# Substitutions in a helical minibinder against a DUF86 domain-containing protein

The starting design is a 63-residue minibinder that lays its first two helices across a largely helical face of its target, a DUF86 domain-containing protein.

Target sequence: MSPDDRWRLQHMIEAAESAQNFIAGRQRADLNGDRMLVFAIVRAIEIVGEAASKISEETRSAHGAIPWKAIIGMRNRLVHAYFDIDASVVWATVTEELPALLGQLQALVAGD

Starting binder sequence: GLSPRERAQQITTGRAFIYFALLIVKRSGGKDEDARQFFREVMDEFREKIGSEIVDELYREAQ

The two are predicted to dock like this:
């Protein structure tokens, strides 16, 4: 794995962890009234997807257990929804997708 | 060759992403073609990773 791809994986992990920290102790309803919280989480998700998109095909092929296409698509869907941010979508991303993905990414980095 | 633990992680991830993709489709009443394409791509990717039978079950759970 190239040093650049390792850095990109590290950025994905850090961004996902930031989103987890932002949502810690929060409820779904908080996303309706806290625009700064929503923007912070959306930005973290953008970082995850953007870093994933820049990881080399060699690295993505070598780690096929990671759902690379779904991760990139997740970011694209959320970014396109920016003008009409759906709190349910943001909530699902930060409480379901990111924790599951973070576990896989952490295991990958620890094994390498 | 994935261990049972690694396979369980893929299934957990698949459950989350299938739910997310379906949520995106549902918010437009199924009329957003880009959302439907994303959903198809998610379903296809996880069919390759964890098999169609499991993916179909996860889809049923998400509805």
């Amino acid at each position: 794995m190239s040093p650049d791809d390792r850095w990109r994986l590290q950025h994905m992990i850090e961004a996902a962890e930031s989103a987890q920290n932002f949502i810690a102790g929060r409820q779904r309803a908080d996303l309706n009234g806290d625009r700064m919280l929503v923007f912070a989480i959306v930005r973290a998700i953008e970082i995850v997807g953007e870093a994933a998109s820049k990881i080399s095909e060699e690295t993505r092929s070598a780690h096929g257990a990671i759902p690379w296409k779904a991760i990139i698509g997740m970011r694209n869907r959320l970014v396109h929804a920016y003008f009409d941010i759906d709190a349910s979508v943001v909530w699902a991303t930060v409480t379901e997708e990111l924790p599951a993905l973070l576990g896989q990414l952490q295991a990958l980095v620890a094994g390498d | 060759g994935l261990s049972p633990r690694e396979r369980a992680q893929q299934i957990t991830t698949g459950r989350a992403f299938i739910y997310f993709a379906l949520l995106i489709v549902k918010r437009s009443g199924g009329k957003d073609e880009d959302a439907r394409q994303f959903f198809r791509e998610v379903m296809d990717e996880f069919r390759e990773k964890i098999g169609s039978e499991i993916v179909d079950e996860l889809y049923r759970e998400a509805q």

From binder helix 1, F17 rests against target A70, I71, M74 and E97, and F20 against target M74, V89 and E97. From helix 2, F38 covers target G73, M74 and R77, while binder E45, F46 and K49 gather around P67 in a target loop.

All structures and binding effects here are model predictions, and experiments might show otherwise. Each mutant is made from, and compared with, the best design so far, called the template.

## K49I

K49I gives a predicted gain and becomes the template. The helix 2 lysine touches target P67 and hydrogen-bonds to the backbone of G64. Isoleucine gives up that bond and lies against A65 and P67, suggesting that this loop suits a nonpolar partner.

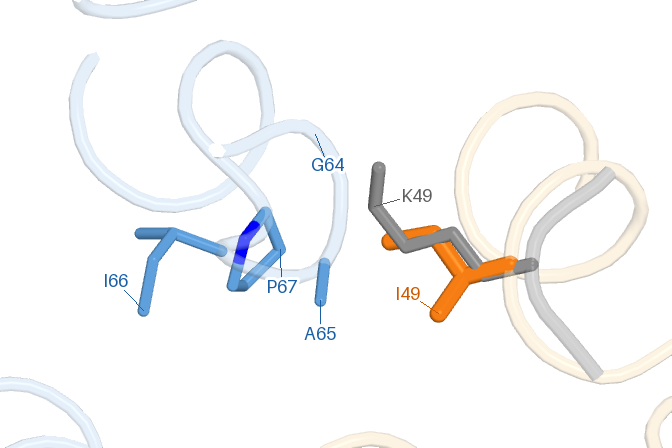
K49I beside target G64, A65 and P67, with the old side chain gray, the new one orange and target residues blue. Only one of the repeated predictions is pictured each time, with dashes for its possible hydrogen bonds; the description keeps to bonds found in a majority of the models.

## Q10M/F17N/F20H

The Q10M/F17N/F20H mutant is predicted to bind far worse and is dropped. It cannot be placed reliably, so its contacts are unknown. In the template, Q10 touches target A65 and both phenylalanines meet target M74. Making those two positions polar is a plausible cause, though the three effects cannot be separated.

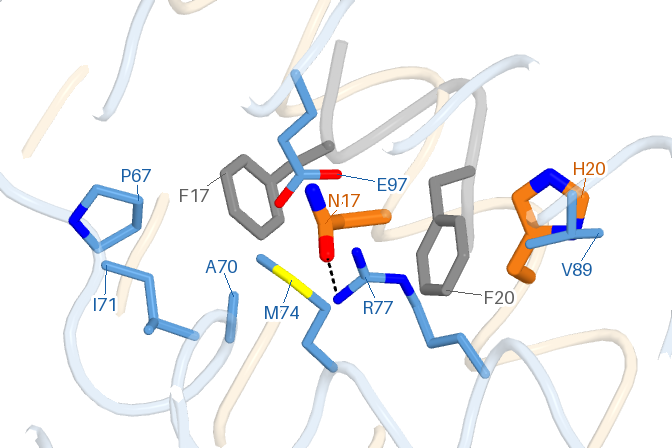
F17N and F20H among target A70, I71, M74, V89 and E97.

## F17Y/R27K/I49N

With F17Y/R27K/I49N the modelled interaction gets much weaker, and the template stays. No dependable binding mode emerges. Tyrosine adds a hydroxyl to the ring near target M74, lysine replaces an arginine that pairs with target D84, and asparagine puts an amide where isoleucine meets target A65 and P67. Any of these could contribute.

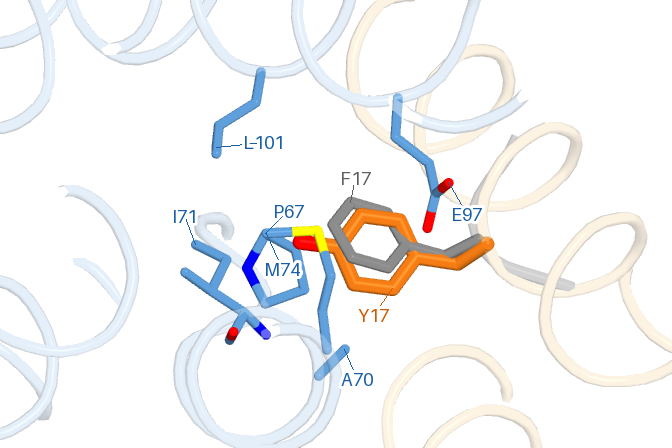
F17Y laid onto the template's pose, near target A70, I71, M74 and E97.

## Y19R

Y19R makes a better predicted binder and is carried forward. The helix 1 tyrosine only grazes target A92, whereas arginine forms a salt bridge with target E96. A long, positive side chain seems to make better use of a position within reach of that carboxylate.

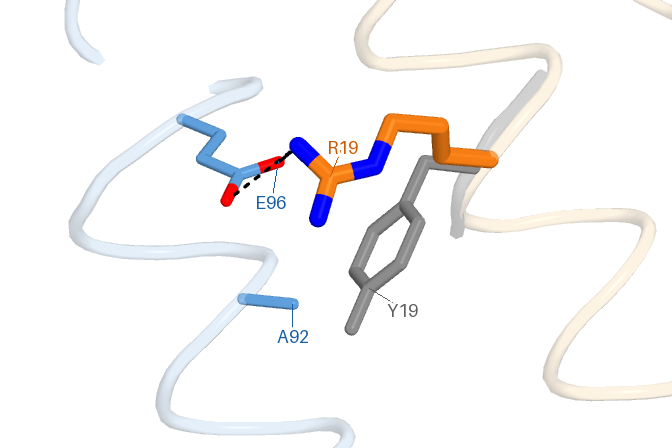
Y19R with target A92 and E96.

## F38Y

F38Y leaves predicted binding about the same and is not adopted. The ring keeps its contacts with target G73, M74 and R77, reaches A70, and hydrogen-bonds to the backbone of A70 and M74. Those bonds may only repay the cost of taking the hydroxyl out of water.

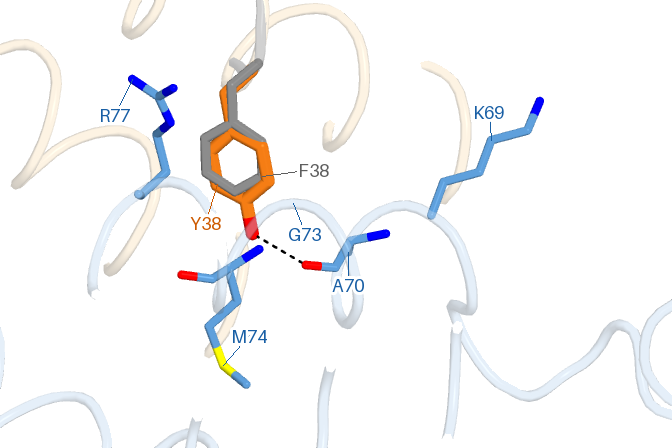
F38Y against target A70, G73, M74 and R77.

## T13V/R19Y/D34Y

T13V/R19Y/D34Y brings a large predicted loss and is set aside. Valine touches target P67, A100 and Q104 but lacks threonine's hydrogen bond to Q104. Binder position 19 loses its salt bridge to target E96, while position 34 skims target R77 with either side chain. Undoing Y19R probably accounts for some of the loss, but the other shares are unknown.

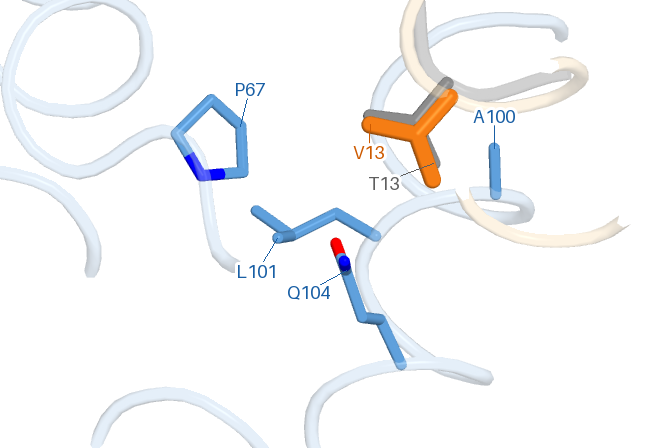
T13V with target P67, A100, L101 and Q104.

## F20E

F20E is a far poorer predicted binder, so the template is unchanged. The mutant has no trustworthy placement. Glutamate would bring a negative charge to the ring's place beside nonpolar target M74 and V89 and acidic E97, so lost packing and repulsion are both likely.

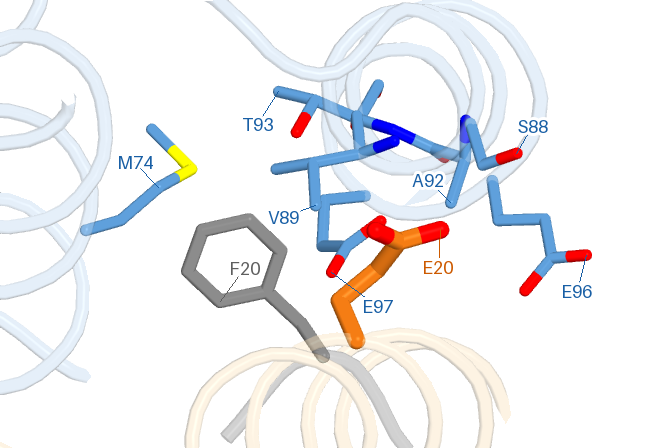
F20E superimposed on the template's pose, near target M74, V89 and E97.

## F17R

The modelled interaction also gets far weaker with F17R, which is discarded. Again the binding mode is uncertain. Target E97 might seem a partner for arginine, but the phenylalanine also lies against target A70, I71 and M74, a patch that apparently needs hydrophobic cover more than a charge.

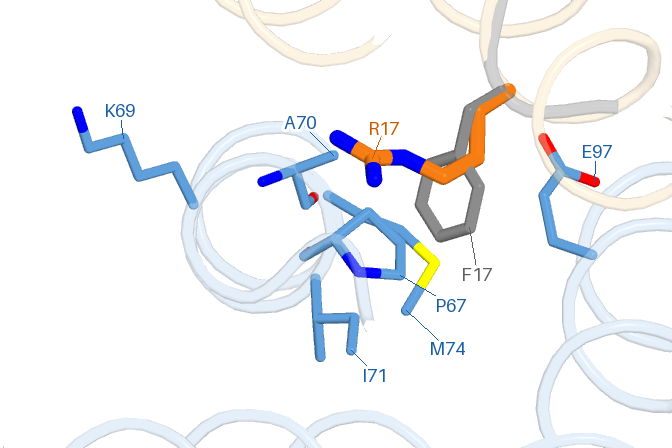
F17R superimposed on the template's pose, near target A70, I71, M74 and E97.

## A16G/F17Y/R27Y

A16G/F17Y/R27Y is predicted to bind much worse and goes no further. The binder docks differently: Y17 meets target F22, M36 and A40, Y27 meets target H11, I47 and E50, and G16 brushes target F22. Alanine's contacts with target E96 and E97 are gone, as is arginine's salt bridge to target D86. Glycine may also loosen helix 1, but no single substitution can be blamed.

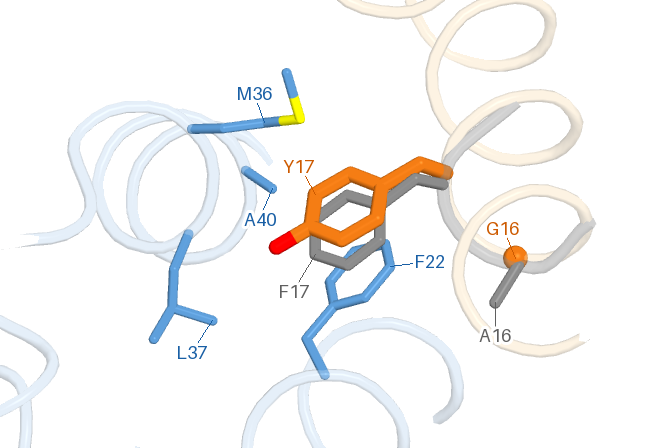
F17Y and A16G near target F22, M36 and A40, with the old binder laid onto the mutant's pose.

## F17M/F46A/V55A

A large predicted loss follows F17M/F46A/V55A, and the template holds. This mutant also moves, bringing M17 against target F22, M36, F39, A40 and R43, and A46 against target M36. Removing the rings that cover target M74 and P67 may undermine the original site. Binder position 55, on helix 3, has no lasting target contact in either design, so any effect there is probably indirect.

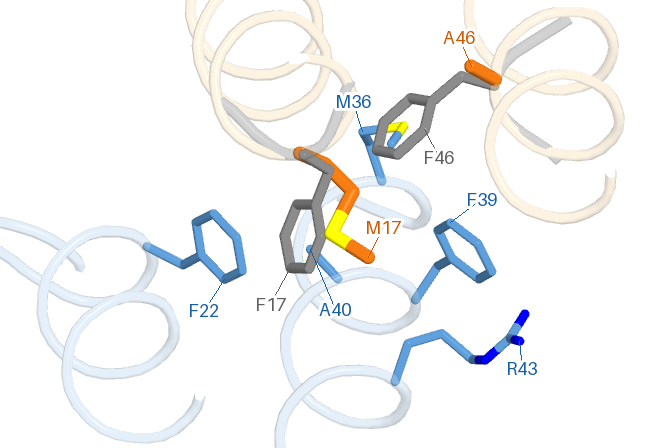
F17M and F46A near target F22, M36, F39 and R43, with the old binder laid onto the mutant's pose.

## A35D

A35D is predicted to bind better and joins the template. The helix 2 alanine hardly reaches target R77, but aspartate forms a salt bridge with it, the likely source of the gain. Elsewhere, binder T13 settles against target Q104, and binder R27 gains a hydrogen bond to the backbone of target R77.

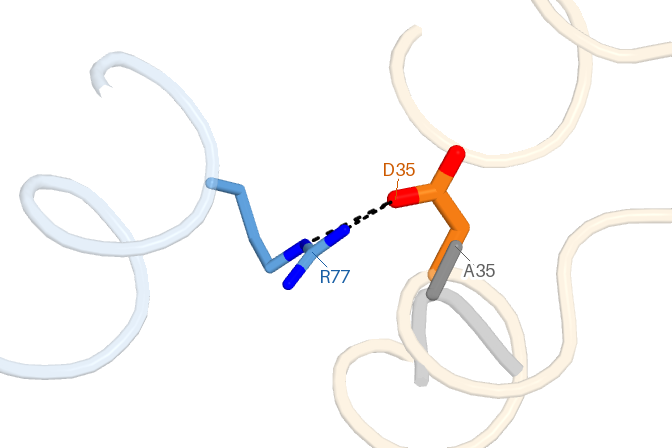
A35D with target R77.

## Q10A/F20V/F38Y

With Q10A/F20V/F38Y the modelled interaction gets stronger, and all three are kept. A10 only brushes target A65 and Q104, whereas glutamine rests on A65. V20 trades phenylalanine's contacts with target M74 and V89 for A92, retaining E97. Y38 hydrogen-bonds to the backbone of target A70 and still covers G73 and R77.

Binder L2 now reaches target A65, and binder Q9 meets target Q104 and bonds to the G103 backbone. Meanwhile, binder F17 loses target I71 and binder V42 loses target A70. Since F38Y alone is neutral on an earlier template, the smaller side chains may be letting the binder reseat, but the credit belongs to the combination.

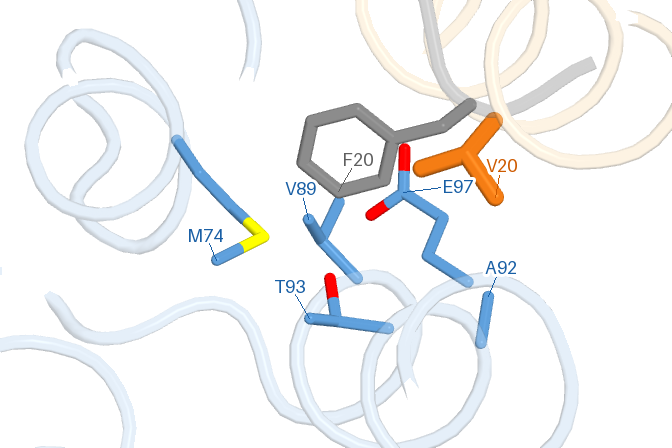
F20V among target M74, V89, A92 and E97.

## A10L

A10L yields a poorer predicted binder, so alanine stays. Leucine makes fuller contact with target A65, but binder L2 loses that same partner. Binder T13 comes off target P67, and binder F17 exchanges target M74 for P67. The added bulk seems to disturb the seating of helix 1.

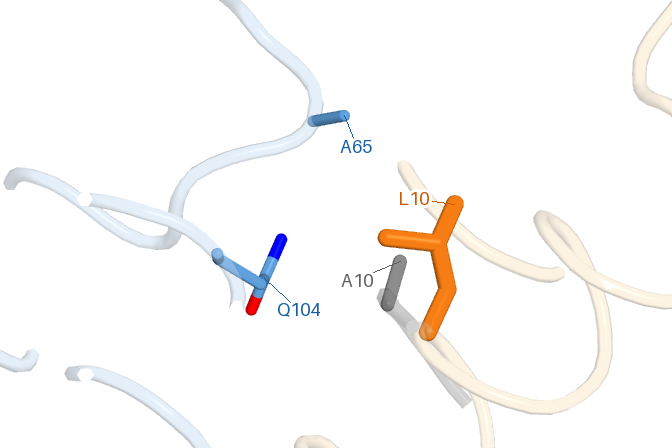
A10L with target A65 and Q104.

## T12V

Predicted binding is essentially unchanged by T12V, and threonine is retained. Both side chains only graze target A100, so swapping a hydroxyl for a methyl at this edge of helix 1 probably has little to act on.

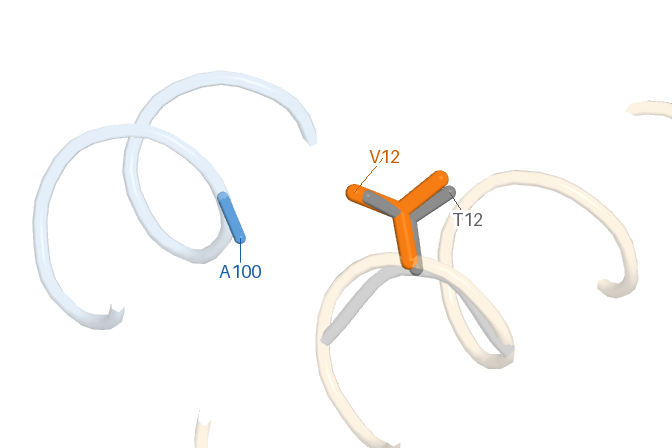
T12V beside target A100.

## F46W

F46W produces neither a clear predicted gain nor a loss and is not kept. Either ring lies on target P67. Binder T13 picks up target A100 and binder F17 picks up target P67, but binder Y38 loses its bond to target A70 and its contact with G73. These shifts may cancel.

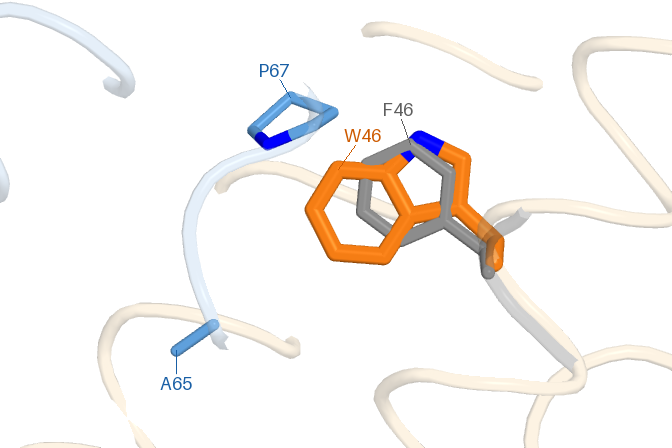
F46W with target A65 and P67.

## R27L/D35H/E45I

R27L/D35H/E45I is predicted to bind about as well as the template, which remains in place. Leucine touches target D86 but loses arginine's salt bridge there and its bonds to the backbone of target R77 and V79. Histidine gives up the salt bridge to target R77. Isoleucine meets target K69 and A70 without glutamate's backbone hydrogen bonds.

Binder Y38 now bonds to target R77 instead of A70, and a possible repulsion between binder R27 and target R77 disappears. Even so, the contacts do not fully explain why so much change is tolerated.

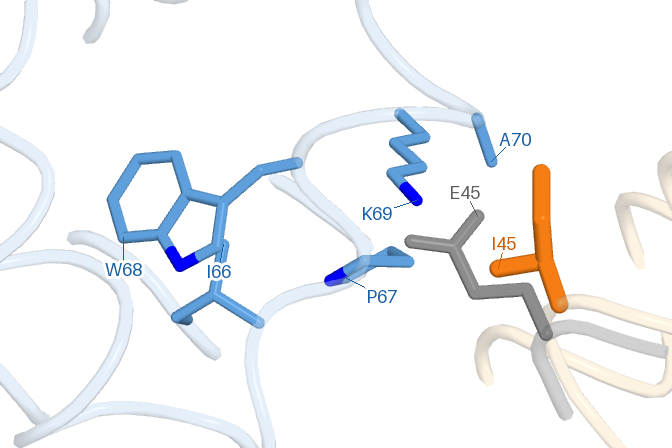
E45I beside target P67, W68, K69 and A70.

## T12M

With T12M the modelled interaction stays much the same, and the substitution is left out. Despite its length, methionine skims target A100 just as threonine does, consistent with a peripheral position.

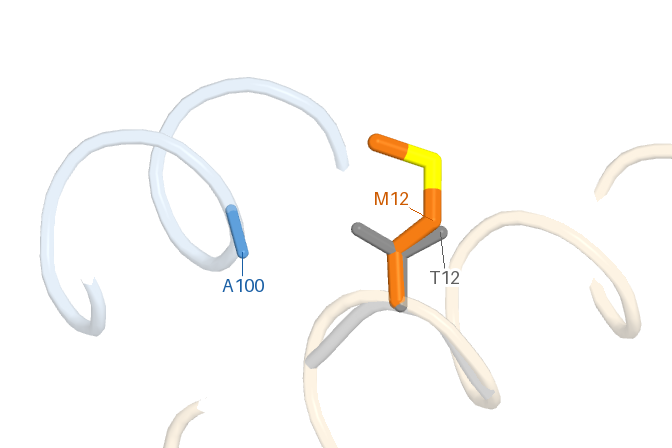
T12M beside target A100.

## The final design: Q10A/Y19R/F20V/A35D/F38Y/K49I

The best design overall carries these six substitutions and is a far better predicted binder than the start, with a confidently modelled interface.

Final binder sequence: GLSPRERAQAITTGRAFIRVALLIVKRSGGKDEDDRQYFREVMDEFREIIGSEIVDELYREAQ

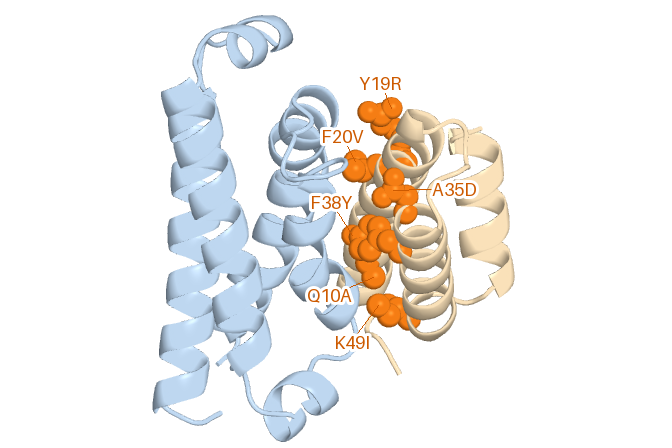
The final complex, with the target pale blue, the binder pale orange and side chains that differ from the start as orange spheres.

## What this target wants from a binder

The predictions favor a hydrophobic center on binder helix 1, with F17 over target A70 and M74, small A16 against target E96 and E97, and L23 and I24 on target V89. Binder position 20 suits a nonpolar residue, with valine serving well alongside A10 and Y38. On helix 2, they favor an aromatic ring at 38 and nonpolar side chains at 46 and 49 around target P67.

Around that center, predicted binding improves with complementary charges: binder R19 for target E96 and binder D35 for target R77. Binder T13, R27 and E45 add hydrogen bonds, although R27, D35 and E45 can be replaced together at little predicted cost. Binder position 12 is indifferent to the substitutions tried.

The clearest things to avoid in the binder, on these predictions, are arginine at 17, glutamate at 20 and leucine's bulk at 10. Every mutant that replaces F17 is predicted to bind far worse, though only F17R tests that position alone, so the phenylalanine is best kept.